Mutating a Minibinder Against an OST-Type Helix-Turn-Helix Domain

A proline, its rigid ring next to a glycine in a helix, is the landmark of this site on the HTH OST-type domain-containing protein from Gammaproteobacteria. The site also includes a charged stretch and a short strand.

Target sequence: MDKESEKEAPIQKDTKNIKSDTRLMNLLRQAVEAVEDDEGWAMLGPIGTHISNHASFDQRNYGFKKLSDLFQAIDLFEMKKTNGSVLWVRDKKKAKQIGKLK

Starting minibinder, 92 residues: SKKEEKERKEFEKELVKLLDKLSEKEKIEFIKIFIKKMPKKEAKEVRKFLRKLEEEGDYETKFNAGYYYMMKFMEAGKKALKEMEKILKARQ

Predicted structure:
């Protein structure tokens, strides 16, 4: 993996514009909601499957090489890693609701 | 059942152990082996999706999808794990 080329990736350049894209935000939130567990965590794999089945979408059109980079750039989502390499995404709105119930 | 949950957890431990040793190239190779072990009908749908992810160049999402499907189709995952271990051993 060439880590040097990632220095020039514009991860944060247009996150305000991305967040105001209502179609994109609806798509991402709906994908997470469709595959989330009872704690609100959704595996990145099924998220990708859901998006692929429901939209013509390519994260590269927004300047991101990977789907995870897109979710990391949007402050409405949080991510975690389990079992060494398995990525999960949770809508922060859902995390707040679960925290209140605990 | 309790027996099935134990088998799933044991397989997951073996899967994670193998994945920790694999390069990115080897992870892609492993997923290809897994798809060949899947029942033909289900493999068609998974292969179509994983091919789309490869065209996008998002190998990380491809890996995460592969992991999900290996846990879902555990018999095929076990066969792929055995074959990949054999390949790695032959490369030593």
């Amino acid at each position: 993996m060439d880590k040097e080329s990632e220095k020039e990736a514009p991860i944060q350049k247009d996150t305000k514009n991305i967040k105001s894209d209502t179609r994109l935000m609806n798509l991402l939130r709906q994908a997470v909601e469709a595959v989330e567990d009872d704690e609100g965590w959704a595996m990145l794999g099924p998220i990708g499957t859901h998006i692929s089945n429901h939209a013509s979408f390519d994260q590269r059109n927004y300047g991101f090489k990977k789907l995870s980079d897109l979710f990391q750039a949007i402050d409405l989502f949080e991510m975690k890693k389990t079992n060494g390499s398995v990525l999960w995404v949770r809508d922060k709105k859902k995390a707040k609701q679960i925290g209140k119930l605990k | 059942s309790k027996k099935e949950e134990k088998e799933r957890k044991e397989f997951e431990k073996e899967l994670v152990k193998l994945l920790d040793k694999l390069s990115e190239k080897e992870k892609i190779e492993f997923i290809k082996i897994f798809i060949k072990k899947m029942p033909k009908k289900e493999a068609k749908e998974v292969r179509k999706f994983l091919r789309k992810l490869e065209e996008e160049g998002d190998y990380e999402t491809k890996f995460n999808a592969g992991y999900y499907y290996m846990m879902k189709f555990m018999e095929a995952g076990k066969k792929a794990l055995k074959e990949m271990e054999k390949i790695l051993k032959a490369r030593q």

At the start, binder helix 4 lies against target Met43, Leu44, Pro46 and the strand from Ser85 to Leu87. Helix 3 and the following loop meet target Thr49, Ser52, Arg60 and Lys66, while helix 1 reaches target Asn83.

All structures and outcomes here come from computation, with no laboratory measurement behind them. Each step is compared with the template, the best design so far. Residues belong to the binder unless marked as the target's.

1. The pair p.Asn64Lys and p.Tyr68Leu is expected to reduce affinity greatly. In the template's helix 4, Asn64 rests on target Leu44 and hydrogen bonds to the backbone of target Leu87, while Tyr68 covers target Met43 and Pro46. The variant cannot be placed reliably. Lysine probably cannot reproduce the short amide's bond, nor leucine the ring's broad face, but either loss could be responsible.

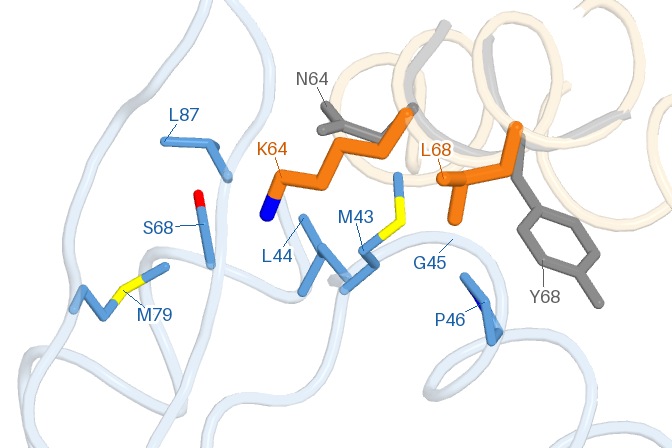
Mutations p.Asn64Lys and p.Tyr68Leu are laid onto the template's pose, with old side chains gray, new ones orange, and target residues including Met43, Leu44, Pro46 and Leu87 blue. Only one of the repeated predictions is pictured each time, with dashes for its possible hydrogen bonds; the description keeps to bonds found in a majority of the models.

2. The calculation favors p.Phe30Gln with p.Glu56Lys, and both enter the template. Glu56 in helix 3 sits near target Asp58, acid against acid. Lysine removes that repulsion, keeps the contact with target Arg60 and bonds to the backbone of target Phe57. Position 30 in helix 2 has no lasting target contact in either form, though it may contribute indirectly.

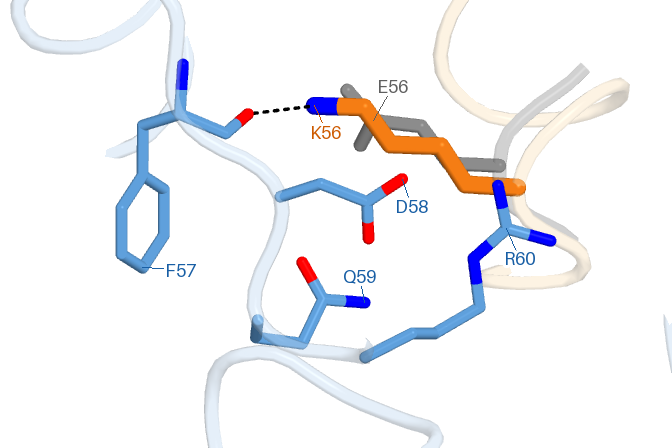
Mutation p.Glu56Lys is shown beside target Phe57, Asp58, Gln59 and Arg60.

3. Combining p.Lys27Leu and p.Tyr68Glu is strongly disfavored, and no dependable binding mode emerges. Leucine cannot make the hydrogen bond from Lys27 in helix 2 to target Ser85. Glutamate would put a charge against nonpolar target Met43 and Pro46, where shedding water is probably costly.

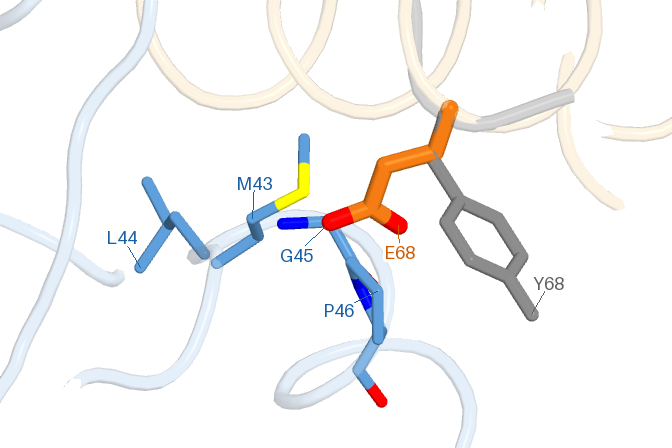
Mutation p.Tyr68Glu is overlaid on the template's pose near target Met43 and Pro46.

4. With p.Glu55Gln and p.Glu60Asp, predicted affinity falls sharply. Glu55 only grazes target Arg60, whereas Glu60 in helix 4 forms a salt bridge with target Lys66, bonds to target Ser68 and touches target Leu87. The variant's placement is uncertain, but aspartate, one carbon shorter, may keep the charge without reaching these partners.

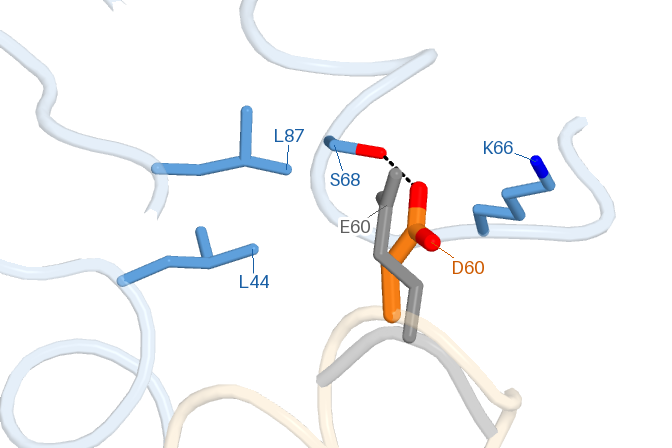
Target Leu44, Lys66, Ser68 and Leu87 surround p.Glu60Asp.

5. Mutations p.Lys56Ile and p.Tyr68Leu are heavily disfavored by the calculation, which finds no convincing complex. Isoleucine offers no polar group to the backbone of target Phe57, and leucine again removes the ring from target Met43 and Pro46. Suspicion of Leu68 grows, although it is not tested alone.

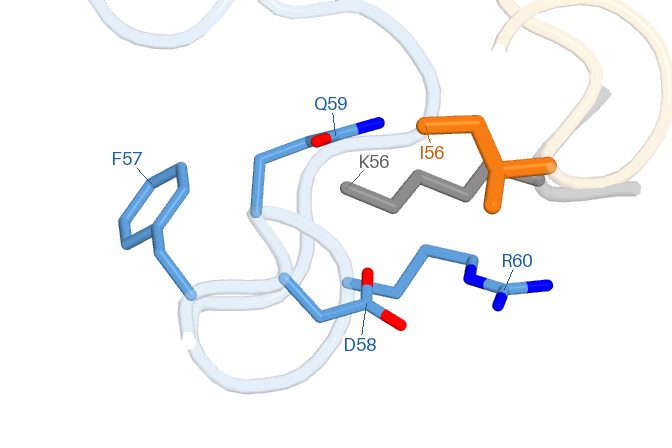
Mutation p.Lys56Ile appears with target Phe57, Asp58 and Arg60.

6. A large loss of affinity is expected from p.Phe49His with p.Glu60Ser. Phe49 in helix 3 lies across target Gly48, Thr49 and Ser52, and histidine is smaller and more polar. Serine cannot retain the salt bridge to target Lys66. With no reliable model of the complex, either explanation remains possible.

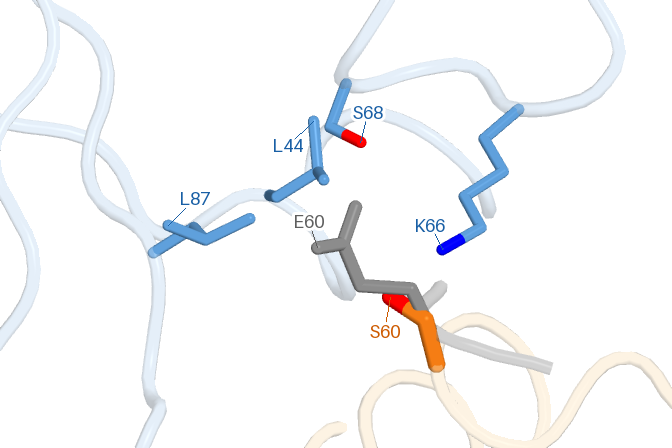
Mutation p.Glu60Ser is drawn with target Leu44, Lys66, Ser68 and Leu87.

7. Pairing p.Phe49His with p.Lys56Glu leaves predicted affinity about the same, so the template stays. His49 keeps only the contact with target Thr49, and Glu56 trades the bond to target Phe57 for a backbone hydrogen bond with target Arg60. This tolerance points toward Ser60 as the problem in step 6, and cautions against crediting lysine alone in step 2.

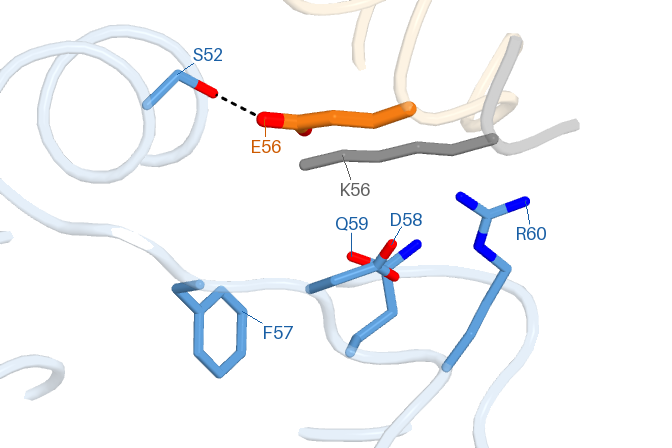
Mutation p.Lys56Glu is shown near target Ser52, Phe57, Asp58 and Arg60.

8. Together, p.Leu50Phe and p.Lys62Met are expected to enhance affinity, and both are kept. Neither position, in helices 3 and 4 respectively, holds a target contact before or after, so contacts do not explain the gain. Better packing within the binder is one possibility.

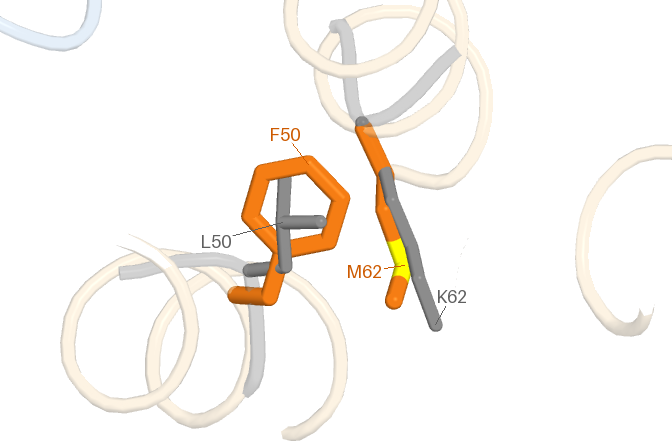
Mutations p.Leu50Phe and p.Lys62Met have no target residue near enough to draw.

9. The calculation strongly disfavors p.Gly57Pro with p.Glu60Arg and cannot dock the variant with confidence. Arginine would face target Lys66 with a like charge. Gly57, which merely brushes target Lys65, lies in the loop after helix 3, where proline may forbid the required backbone shape.

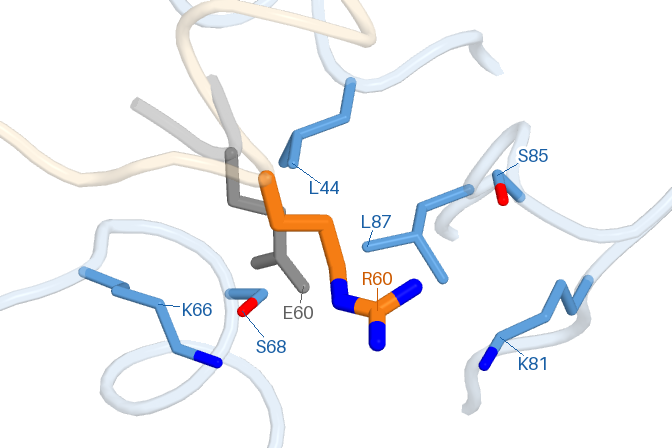
Mutation p.Glu60Arg is superimposed on the template's pose near target Lys66, Ser68, Lys81 and Leu87.

10. The trio p.Val16Thr, p.Lys56Arg and p.Glu60Thr is favored and becomes the template. Thr16 in helix 1 keeps the contact with target Asn83 and adds target Gly84. Where Lys56 now simply leans on target Asp58 and Arg60, arginine adds a salt bridge to that aspartate and a bond to the backbone of target Phe57. Thr60 gives up glutamate's bonds and only skims the surface. The salt bridge to target Lys66 is therefore dispensable here, perhaps because the other gains compensate.

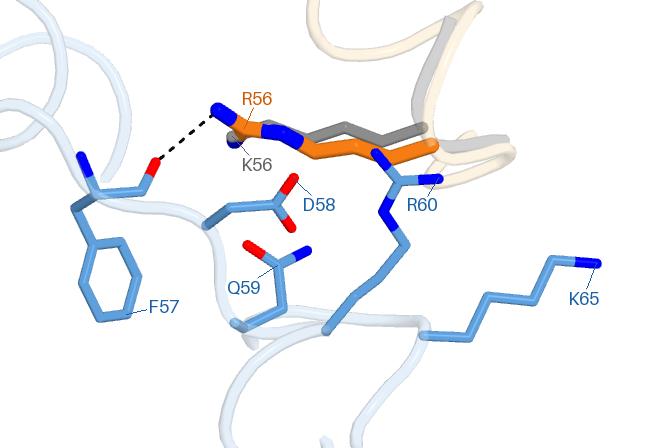
Target Phe57, Asp58, Gln59 and Arg60 are drawn around p.Lys56Arg.

11. Introducing p.Lys27Gln and p.Ala65Arg is expected to reduce affinity severely. Lys27 by now hardly reaches target Ser85, while Ala65 in helix 4 fits against target Gly45. No trustworthy pose results, possibly because arginine is too bulky for so close an approach.

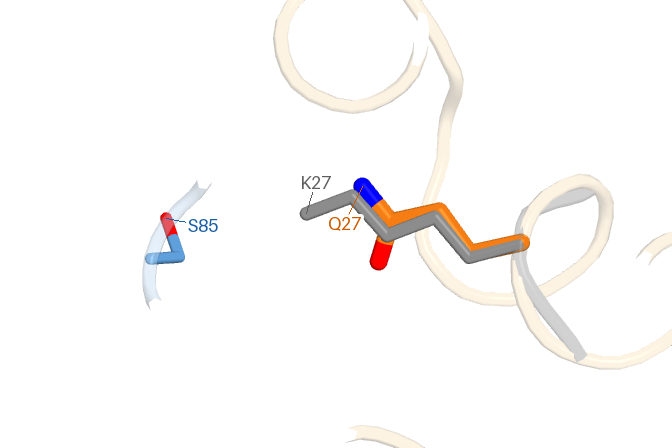
Mutation p.Lys27Gln is laid onto the template's pose beside target Ser85.

12. Predicted affinity rises with p.Ala65Gln and p.Tyr69Leu, and both carry forward. Gln65 stays on target Gly45 and takes over hydrogen bonding to target Thr49 from Tyr69, whose replacement makes no lasting contact. Elsewhere, Thr60 gains a bond to target Lys66, and Phe63 loses its packing against target Ser85. The two mutations, a helical turn apart, may cooperate, with leucine making room for glutamine.

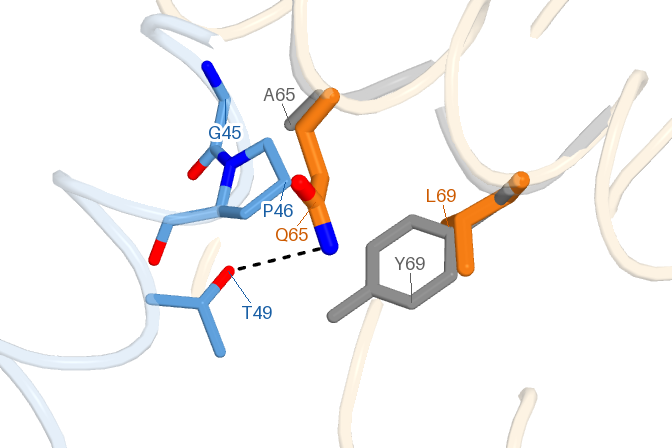
Mutations p.Ala65Gln and p.Tyr69Leu appear with target Gly45, Pro46 and Thr49.

13. The pair p.Arg56Glu and p.Gln65Ala is sharply disfavored, leaving the binding mode unresolved. Arg56 bonds to target Phe57, Asp58 and Gln59, and glutamate would turn its salt bridge into a repulsion. Alanine cannot bond to target Thr49. Both residues are tolerated in earlier designs, but those still have Glu60 and Tyr69, so context probably matters.

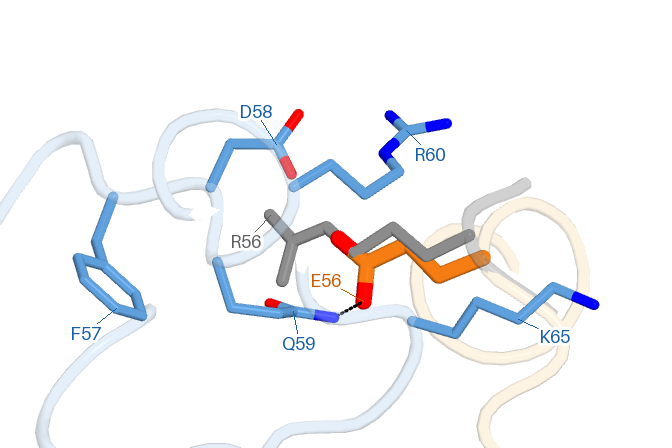
Mutation p.Arg56Glu is shown with target Phe57, Asp58, Gln59 and Arg60.

14. For p.Thr16Tyr, p.Asp58Trp and p.Gln65Met, the expected drop in affinity is large. The binder's loop residue Asp58 touches target Lys66 and bonds to target Gln59 and the backbone of target Leu67, a role tryptophan is unlikely to fill. Tyrosine may crowd target Asn83 and Gly84, and methionine lacks the amide that engages target Thr49. No credible pose is available to separate these effects.

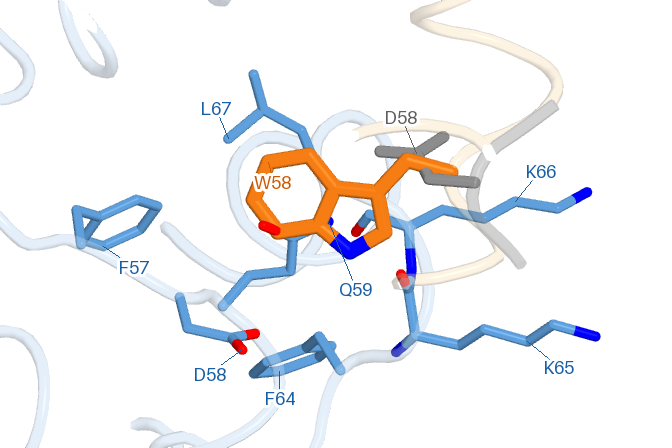
Mutation p.Asp58Trp is overlaid on the template's pose near target Gln59, Lys66 and Leu67.

15. The calculation heavily disfavors p.Phe63Thr, p.Asn64Asp and p.Gln65Ser together, and settles on no clear complex. Phe63 only grazes target Gly84 and Ser85. Aspartate matches asparagine's shape but lacks its hydrogen bond donor, which the backbone of target Leu87 may require. Serine is probably too short to reach target Thr49.

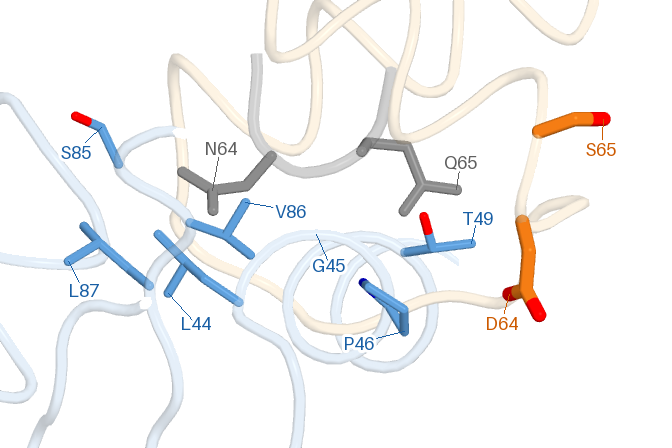
Mutations p.Asn64Asp and p.Gln65Ser are drawn with target Leu44, Gly45, Thr49 and Leu87.

16. Mutations p.Glu55Asp and p.Tyr68Leu are expected to reduce affinity greatly, again without a reliable pose. The first is a conservative change to a residue that scarcely meets target Arg60. Loss of the ring over target Met43 and Pro46 is the likelier cause, consistent with steps 1, 3 and 5.

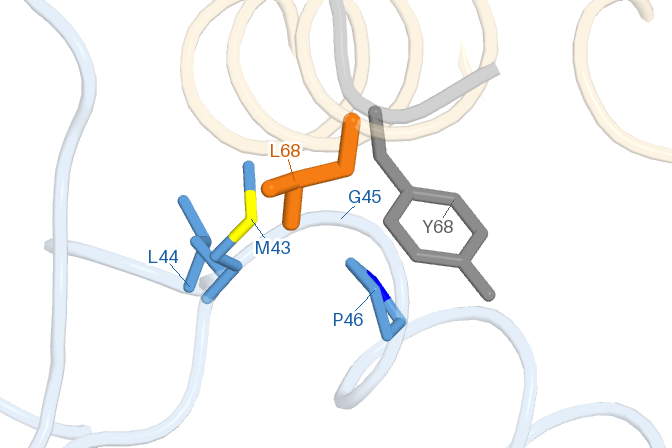
Target Met43, Leu44, Gly45 and Pro46 lie beside p.Tyr68Leu.

17. Combining p.Phe49His with p.Gly57Glu is strongly disfavored. His49 retains only a faint touch on target Ser52, while Glu57, like glycine, brushes target Lys65. Hydrogen bonds from Lys52, Arg56 and Gln65 to target Ser52, Gln59 and Thr49, respectively, disappear, although Leu19 and Phe63 gain packing against target Gly84 and Ser85. Since His49 is tolerated in step 7, the altered loop or the newer template may account for this rearrangement.

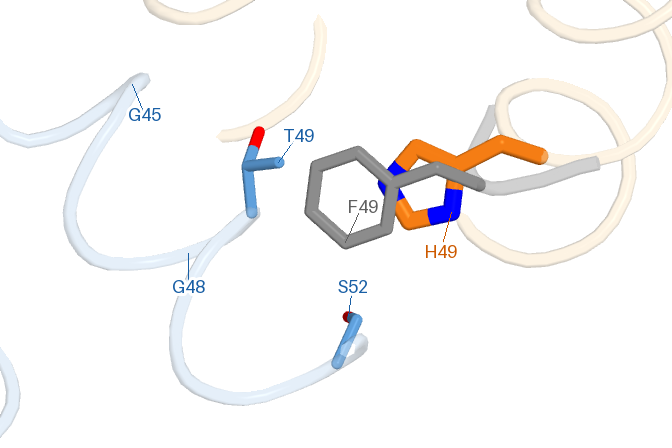
Mutation p.Phe49His is shown with target Gly45, Gly48, Thr49 and Ser52.

The best design is the template from step 12, which the calculation favors far above the start and models with a confident interface. It carries p.Val16Thr, p.Phe30Gln, p.Leu50Phe, p.Glu56Arg, p.Glu60Thr, p.Lys62Met, p.Ala65Gln and p.Tyr69Leu.

Final sequence: SKKEEKERKEFEKELTKLLDKLSEKEKIEQIKIFIKKMPKKEAKEVRKFFRKLEERGDYTTMFNQGYYLMMKFMEAGKKALKEMEKILKARQ

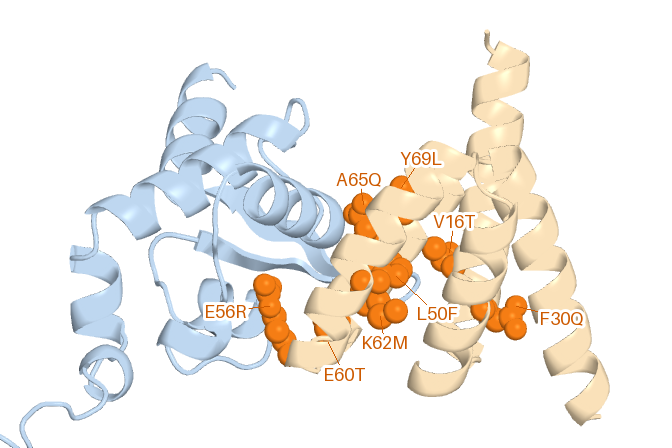
The whole final complex shows the target in pale blue and the binder in pale orange, with side chains that differ from the start as orange spheres.

Because every step combines mutations, preferences at single positions are inferences. The predictions favor aromatic cover: Tyr68 on target Met43 and Pro46, the unvaried Tyr67 on target Met43 and Val86, and Phe49 across target Gly48, Thr49 and Ser52. They also favor neutral amides, with Asn64 bonding to the backbone of target Leu87 and Gln65, alongside Leu69, to target Thr49. At the charged stretch, they favor Arg56 facing target Asp58, and the binder's Asp58 against the backbone of target Leu67. Threonine fits at position 16, and glutamate or threonine at 60.

The predictions argue against replacing Tyr68 with leucine or glutamate, putting a charge at 64 or arginine at 65, and placing aspartate, serine or arginine at 60. They also favor leaving the binder's Gly57 and Asp58 loop intact.